The binder covered a patch of a Neisseriales thioredoxin made of several loops, an exposed tryptophan, and a short helix bearing a methionine, a lysine and an arginine.

Target sequence: MNPNTVKNRLRAALLAACLVFAAAPASADPALAQARFADLSGRPVGLDAFRGKVAVVNFWATWCAPCRKEMPMFDKVARELKGRGLAMVGVALDTPAEVGPFVKALRIGYPVWIGDAGTMKLMRALGNPAAGLPFTVVLDRDGKVVARLLGEVSEANLRAAVEPRL

Starting minibinder: SLSDYKTVDKDGNVSYTRESVERLYKEARERNKDNPEALEEIDYLYEEMMRDLDKDPDALAEHPIFQLLFLYRMASQQ

The binder's second helix faced target Lys121 and Arg124, while its third ran past target Trp63, Leu93 and Met120. All structures and binding changes here were computed, and none was measured. Each step edited the parent sequence, meaning the best design so far.

The first step combined p.Tyr44Phe and p.Glu48Tyr, and was predicted to bind far worse. In the binder's second helix, Tyr44 had rested against target Arg124, while Glu48 had no stable partner. The variant could not be placed reliably, so neither the lost hydroxyl nor the added ring could be blamed.

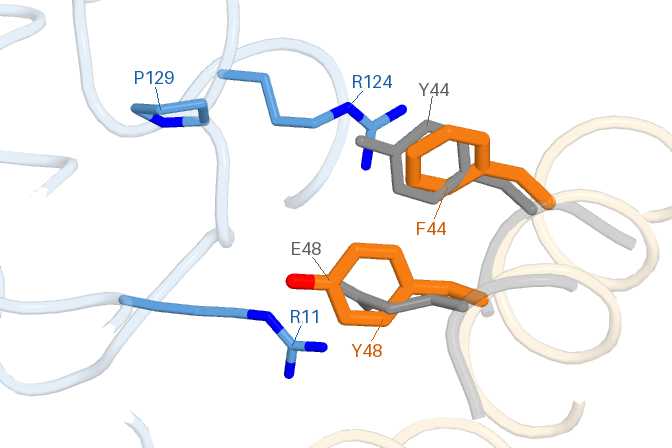
Edits p.Tyr44Phe and p.Glu48Tyr on the parent's pose near target Arg124 and Pro129, with old side chains gray, new ones orange and target residues blue. In every panel, a dashed line is a polar contact in that particular model; the text follows the consensus of the predictions, so the two can differ.

With p.Glu40Gln, p.Phe66Ala, p.Phe70Lys and p.Arg73Lys, the target was expected to find a much looser partner. Binder Glu40 had paired with target Lys121, Phe66 with Trp63 and Arg73 with Glu98, while Phe70 lay across Leu93 and Met120. No dependable pose emerged. Putting a charge on that hydrophobic surface was plausibly costly.

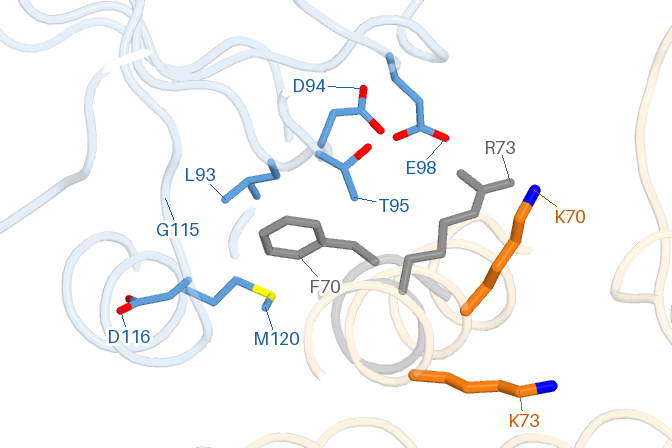
Edits p.Phe70Lys and p.Arg73Lys on the parent's pose near target Leu93, Glu98 and Met120.

Next came p.Tyr44Leu with p.Arg73Lys, predicted to stabilize binding. Binder Leu44 still touched target Arg124, and Lys73 kept the salt bridge to Glu98. The pose shifted, bringing binder Glu37 against target Gly118 and Lys121 and letting Glu41 hydrogen-bond to the Lys121 backbone. The smaller side chains may have allowed closer seating. This became the parent sequence.

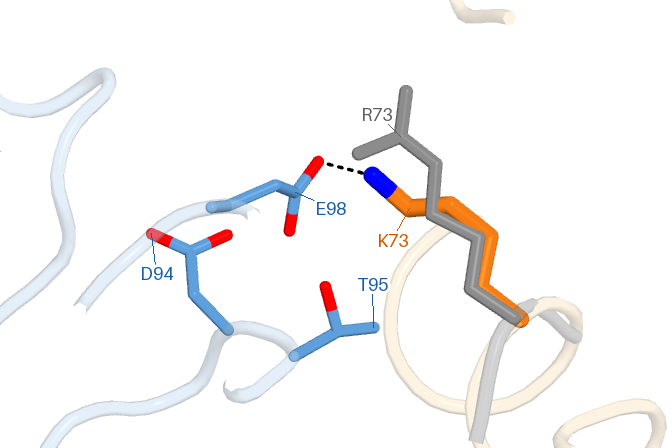
Edit p.Arg73Lys beside target Asp94, Thr95 and Glu98.

The p.Glu48Val and p.Met74Val variant performed far worse than the parent sequence in the prediction. Binder Glu48 had only grazed target Ala130, while Met74 had reached Thr95. The new pose was uncertain, but valine is short and favors helices less than either residue it replaced.

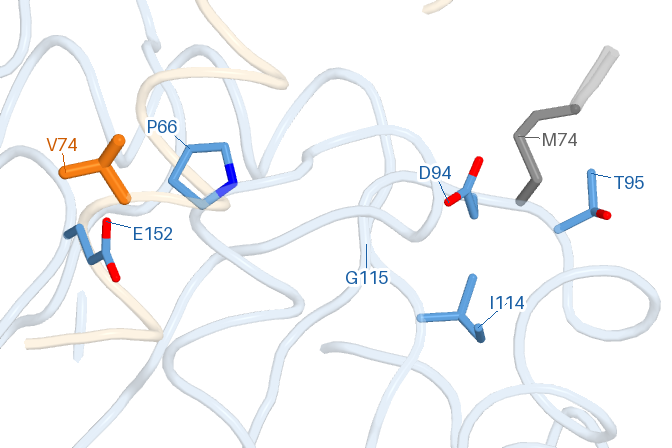
Edit p.Met74Val on the parent's pose near target Thr95 and Ile114.

Combining p.Asp56Gly and p.Phe66His gave a keeper, predicted to bind better. Binder position 56, in a loop, stayed clear of the target, and His66 kept a ring against target Trp63. Binder Glu62 gained contact with Trp63, Gln67 moved from Trp63 to Leu93, and His63 touched Ala130 but lost a hydrogen bond to Ala131. A more polar ring may suit the exposed tryptophan, though neither edit was tested alone. Both were carried forward.

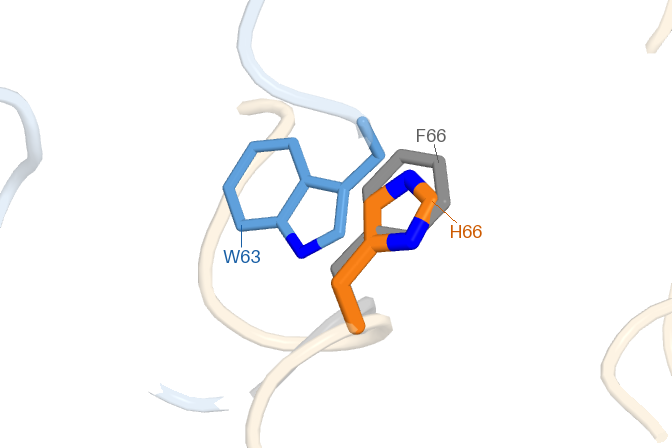
Edit p.Phe66His beside target Trp63.

Given p.Leu2Ile, p.Ser3Asp, p.Asp58Asn and p.Tyr72Lys, the binder was modelled as a tighter partner. The first three sat in its loops and the last in its third helix. None engaged the target steadily before or after, so contacts did not explain the gain. All four entered the parent sequence.

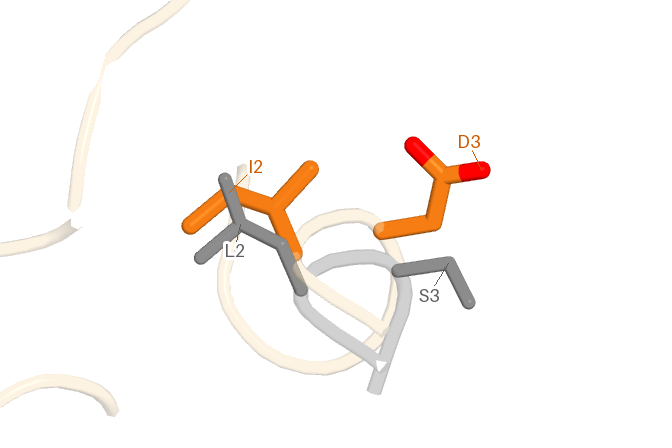
Edits p.Leu2Ile and p.Ser3Asp, with no target residue close enough to draw.

The set p.Glu48Arg, p.Ala61Glu, p.His66Ala and p.Phe70Tyr was computed to be strongly destabilizing for binding. Binder Arg48 hydrogen-bonded to the backbone of target Ala130, and Tyr70 to those of Gly115 and Asp116. Glu61 found no partner, and Ala66 offered Trp63 only a methyl group. Binder Glu41 and Leu44 lost their close fit against Arg124, and Glu41 its bond to Lys121. The new hydrogen bonds apparently did not repay these losses.

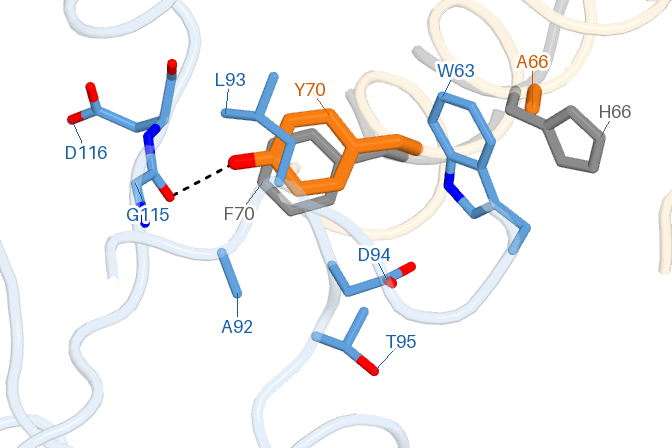
Edits p.Phe70Tyr and p.His66Ala near target Trp63, Gly115 and Asp116.

The p.Glu62Gln and p.Phe70Tyr variant fell below the parent sequence in predicted binding. Binder Gln62 let go of target Trp63. Tyr70 again hydrogen-bonded to the Gly115 backbone, while binder Gln67 lost Leu93. The added hydroxyl may have disturbed a site already fitted by phenylalanine.

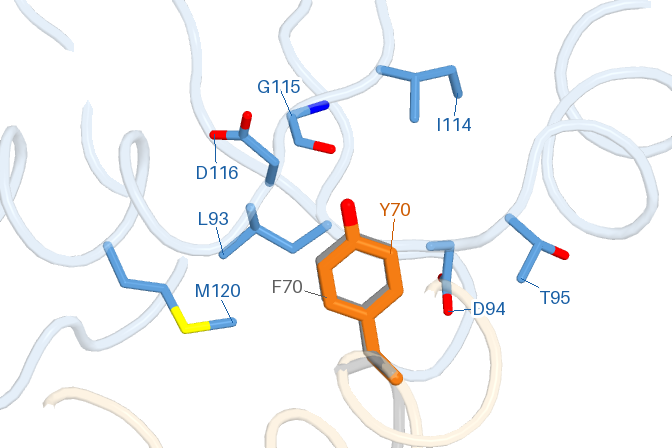
Edit p.Phe70Tyr among target Leu93, Gly115, Asp116 and Met120.

Pairing p.Glu41Tyr with p.His66Val gave a variant to drop, expected to bind far worse. Binder Glu41 had lain along target Ala117, Met120 and Lys121 and formed a salt bridge with Arg124, while His66 had met Trp63. The pose became unreliable, perhaps because tyrosine lacks the charge and valine the ring.

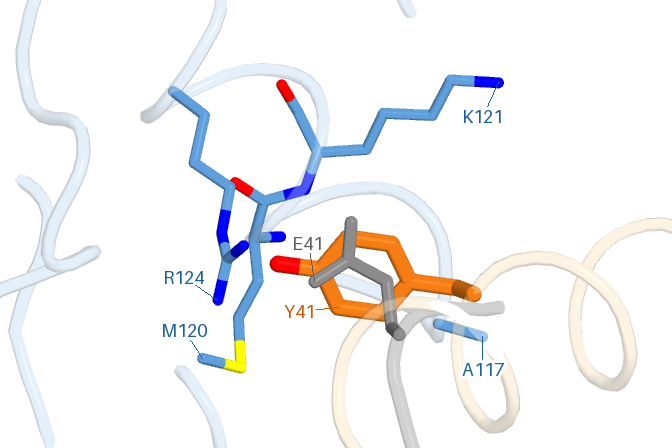
Edit p.Glu41Tyr near target Ala117, Met120, Lys121 and Arg124.

After p.Glu37Arg and p.Lys73Phe, the model offered the target a much looser partner. Binder Glu37 had touched target Gly118, and Lys73 had touched Thr95 and paired with Glu98. No trustworthy pose remained. Arginine may have been repelled by nearby Lys121, and phenylalanine cannot form a salt bridge.

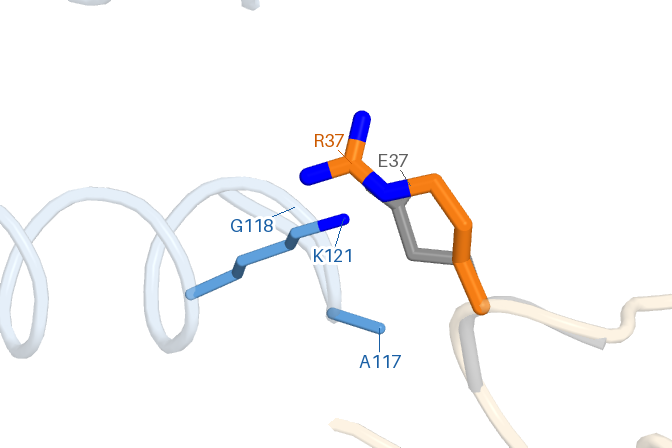
Edit p.Glu37Arg on the parent's pose near target Ala117, Gly118 and Lys121.

The next step made p.Glu41Gln, p.Leu44Trp, p.Leu45Gln and p.Gln67Val, and the predicted verdict was a large loss of binding. Binder Gln41 reduced the salt bridge with target Arg124 to a hydrogen bond. Trp44 spread onto Pro129 and Ala130, but Gln45 lost its faint contact with Met120 and Arg124. Val67 kept Met120 while losing Leu93 and the hydrogen bond to Ala131. The larger ring seemingly could not compensate.

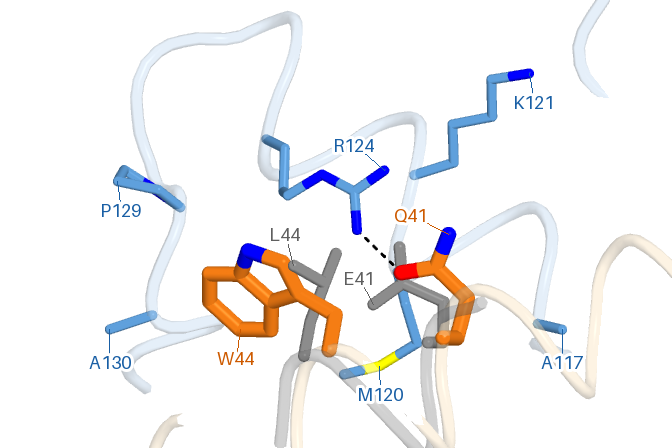
Edits p.Glu41Gln and p.Leu44Trp near target Lys121, Arg124, Pro129 and Ala130.

With p.Ala38Leu and p.Leu45Arg, computed binding fell far below that of the parent sequence. Both binder positions had been marginal at the interface. Leu38 now pressed on target Ala117, and Arg45 hydrogen-bonded to the Pro129 and Ala130 backbone but sat close to Arg124. Repulsion or crowding may explain why binder Glu37 left Gly118 and Glu41 fitted less closely against Lys121 and Arg124.

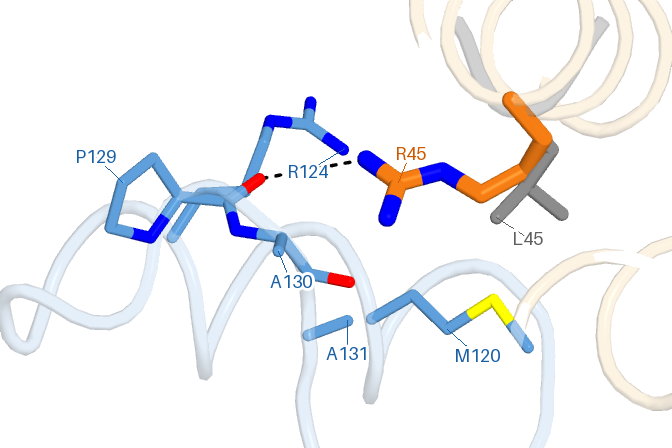
Edit p.Leu45Arg near target Arg124, Pro129 and Ala130.

The p.Gln67Ile and p.Gln77Leu variant was set aside, predicted to bind far worse. Binder Leu77 touched target Thr95 as glutamine had. Ile67 kept Met120 and gained Trp63, but lost Leu93 and the bond to Ala131. Binder His63 also lost its hold on Ala130 and Gly132, and Glu62 left Trp63. Like valine, isoleucine branches near the backbone and may fit this site poorly.

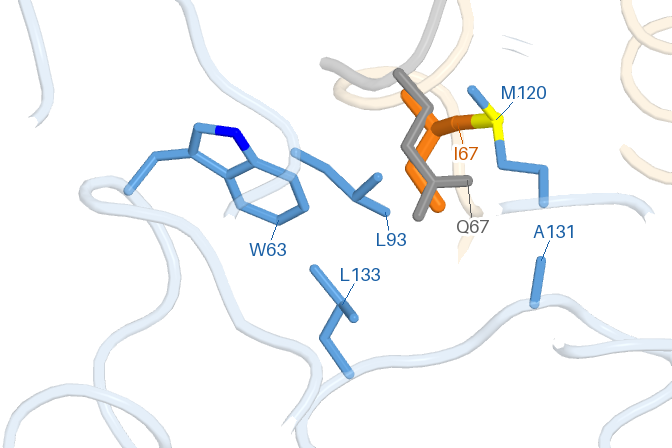
Edit p.Gln67Ile among target Trp63, Leu93, Met120 and Ala131.

With p.Glu62Asp and p.Gln67Glu, the target was expected to find an essentially unchanged partner. The shorter binder Asp62 only brushed target Trp63. Glu67 lost the bond to Ala131 but kept Leu93 and Met120 and added Trp63, suggesting that glutamine's shape mattered more than its hydrogen bond. The parent sequence stood.

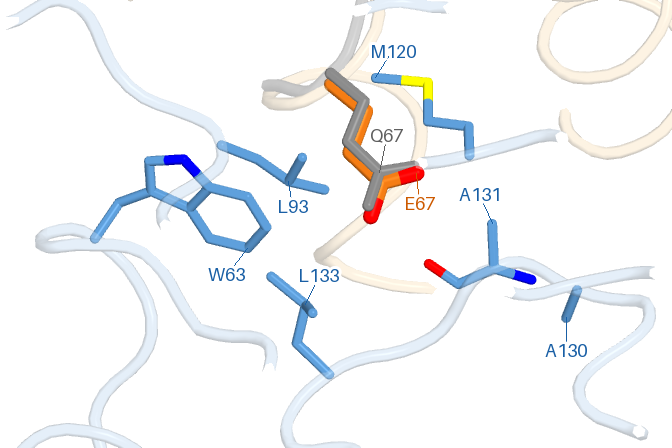
Edit p.Gln67Glu among target Trp63, Leu93, Met120 and Ala131.

Together, p.Glu48Arg, p.Gln67Ile, p.Phe70Tyr and p.Gln77Leu were predicted to destabilize binding severely. In the parent sequence, position 48 had skimmed target Ala130, positions 67 and 70 had shared Leu93 and Met120, and position 77 had met Thr95. The variant had no credible pose to interpret, although each edit had already appeared in a losing combination.

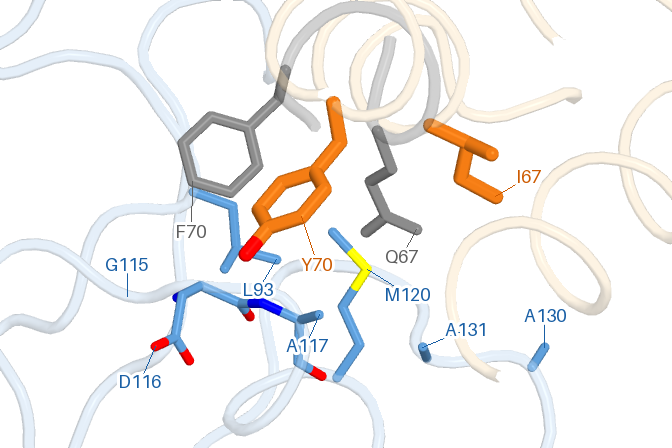
Edits p.Phe70Tyr and p.Gln67Ile on the parent's pose near target Leu93, Met120 and Ala131.

The best design came from the sixth step and carried p.Leu2Ile, p.Ser3Asp, p.Tyr44Leu, p.Asp56Gly, p.Asp58Asn, p.Phe66His, p.Tyr72Lys and p.Arg73Lys. It was predicted to bind far better than the start, through a confidently modelled interface.

Final sequence: SIDDYKTVDKDGNVSYTRESVERLYKEARERNKDNPEALEEIDLLYEEMMRDLDKGPNALAEHPIHQLLFLKKMASQQ

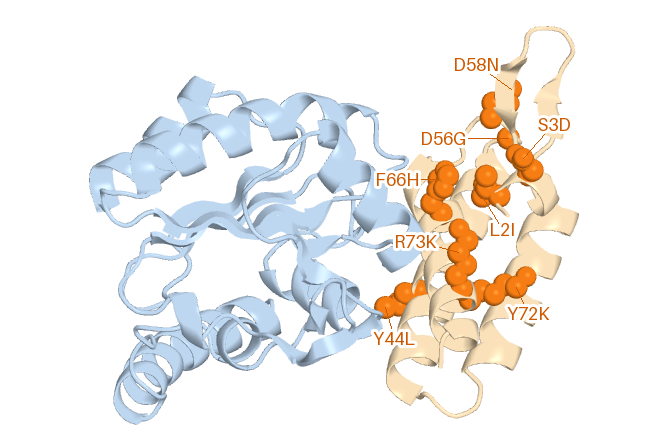
The final complex, with the target pale blue, the binder pale orange and side chains that differ from the start as orange spheres.

Because edits always came in groups, the lessons for single positions remained inferences. On the binder's second helix, the predictions favored glutamates at 37 and 41 facing the target's basic helix, with a modest hydrophobic Leu44 against Arg124. On the third, they favored Phe70 and Leu71 over the Met120 region, and an unbranched glutamine or glutamate at 67 reaching Leu93. Target Trp63 was best served by binder Glu62, His63 and His66, and the Thr95 and Glu98 edge by a positive Lys73 beside Met74 and Gln77. The predictions disfavored combinations that added positive charge near target Lys121 or Arg124, removed the salt bridges of binder positions 41 or 73, put valine or isoleucine at 67, stripped the ring from 66, or gave 70 a hydroxyl or a charge.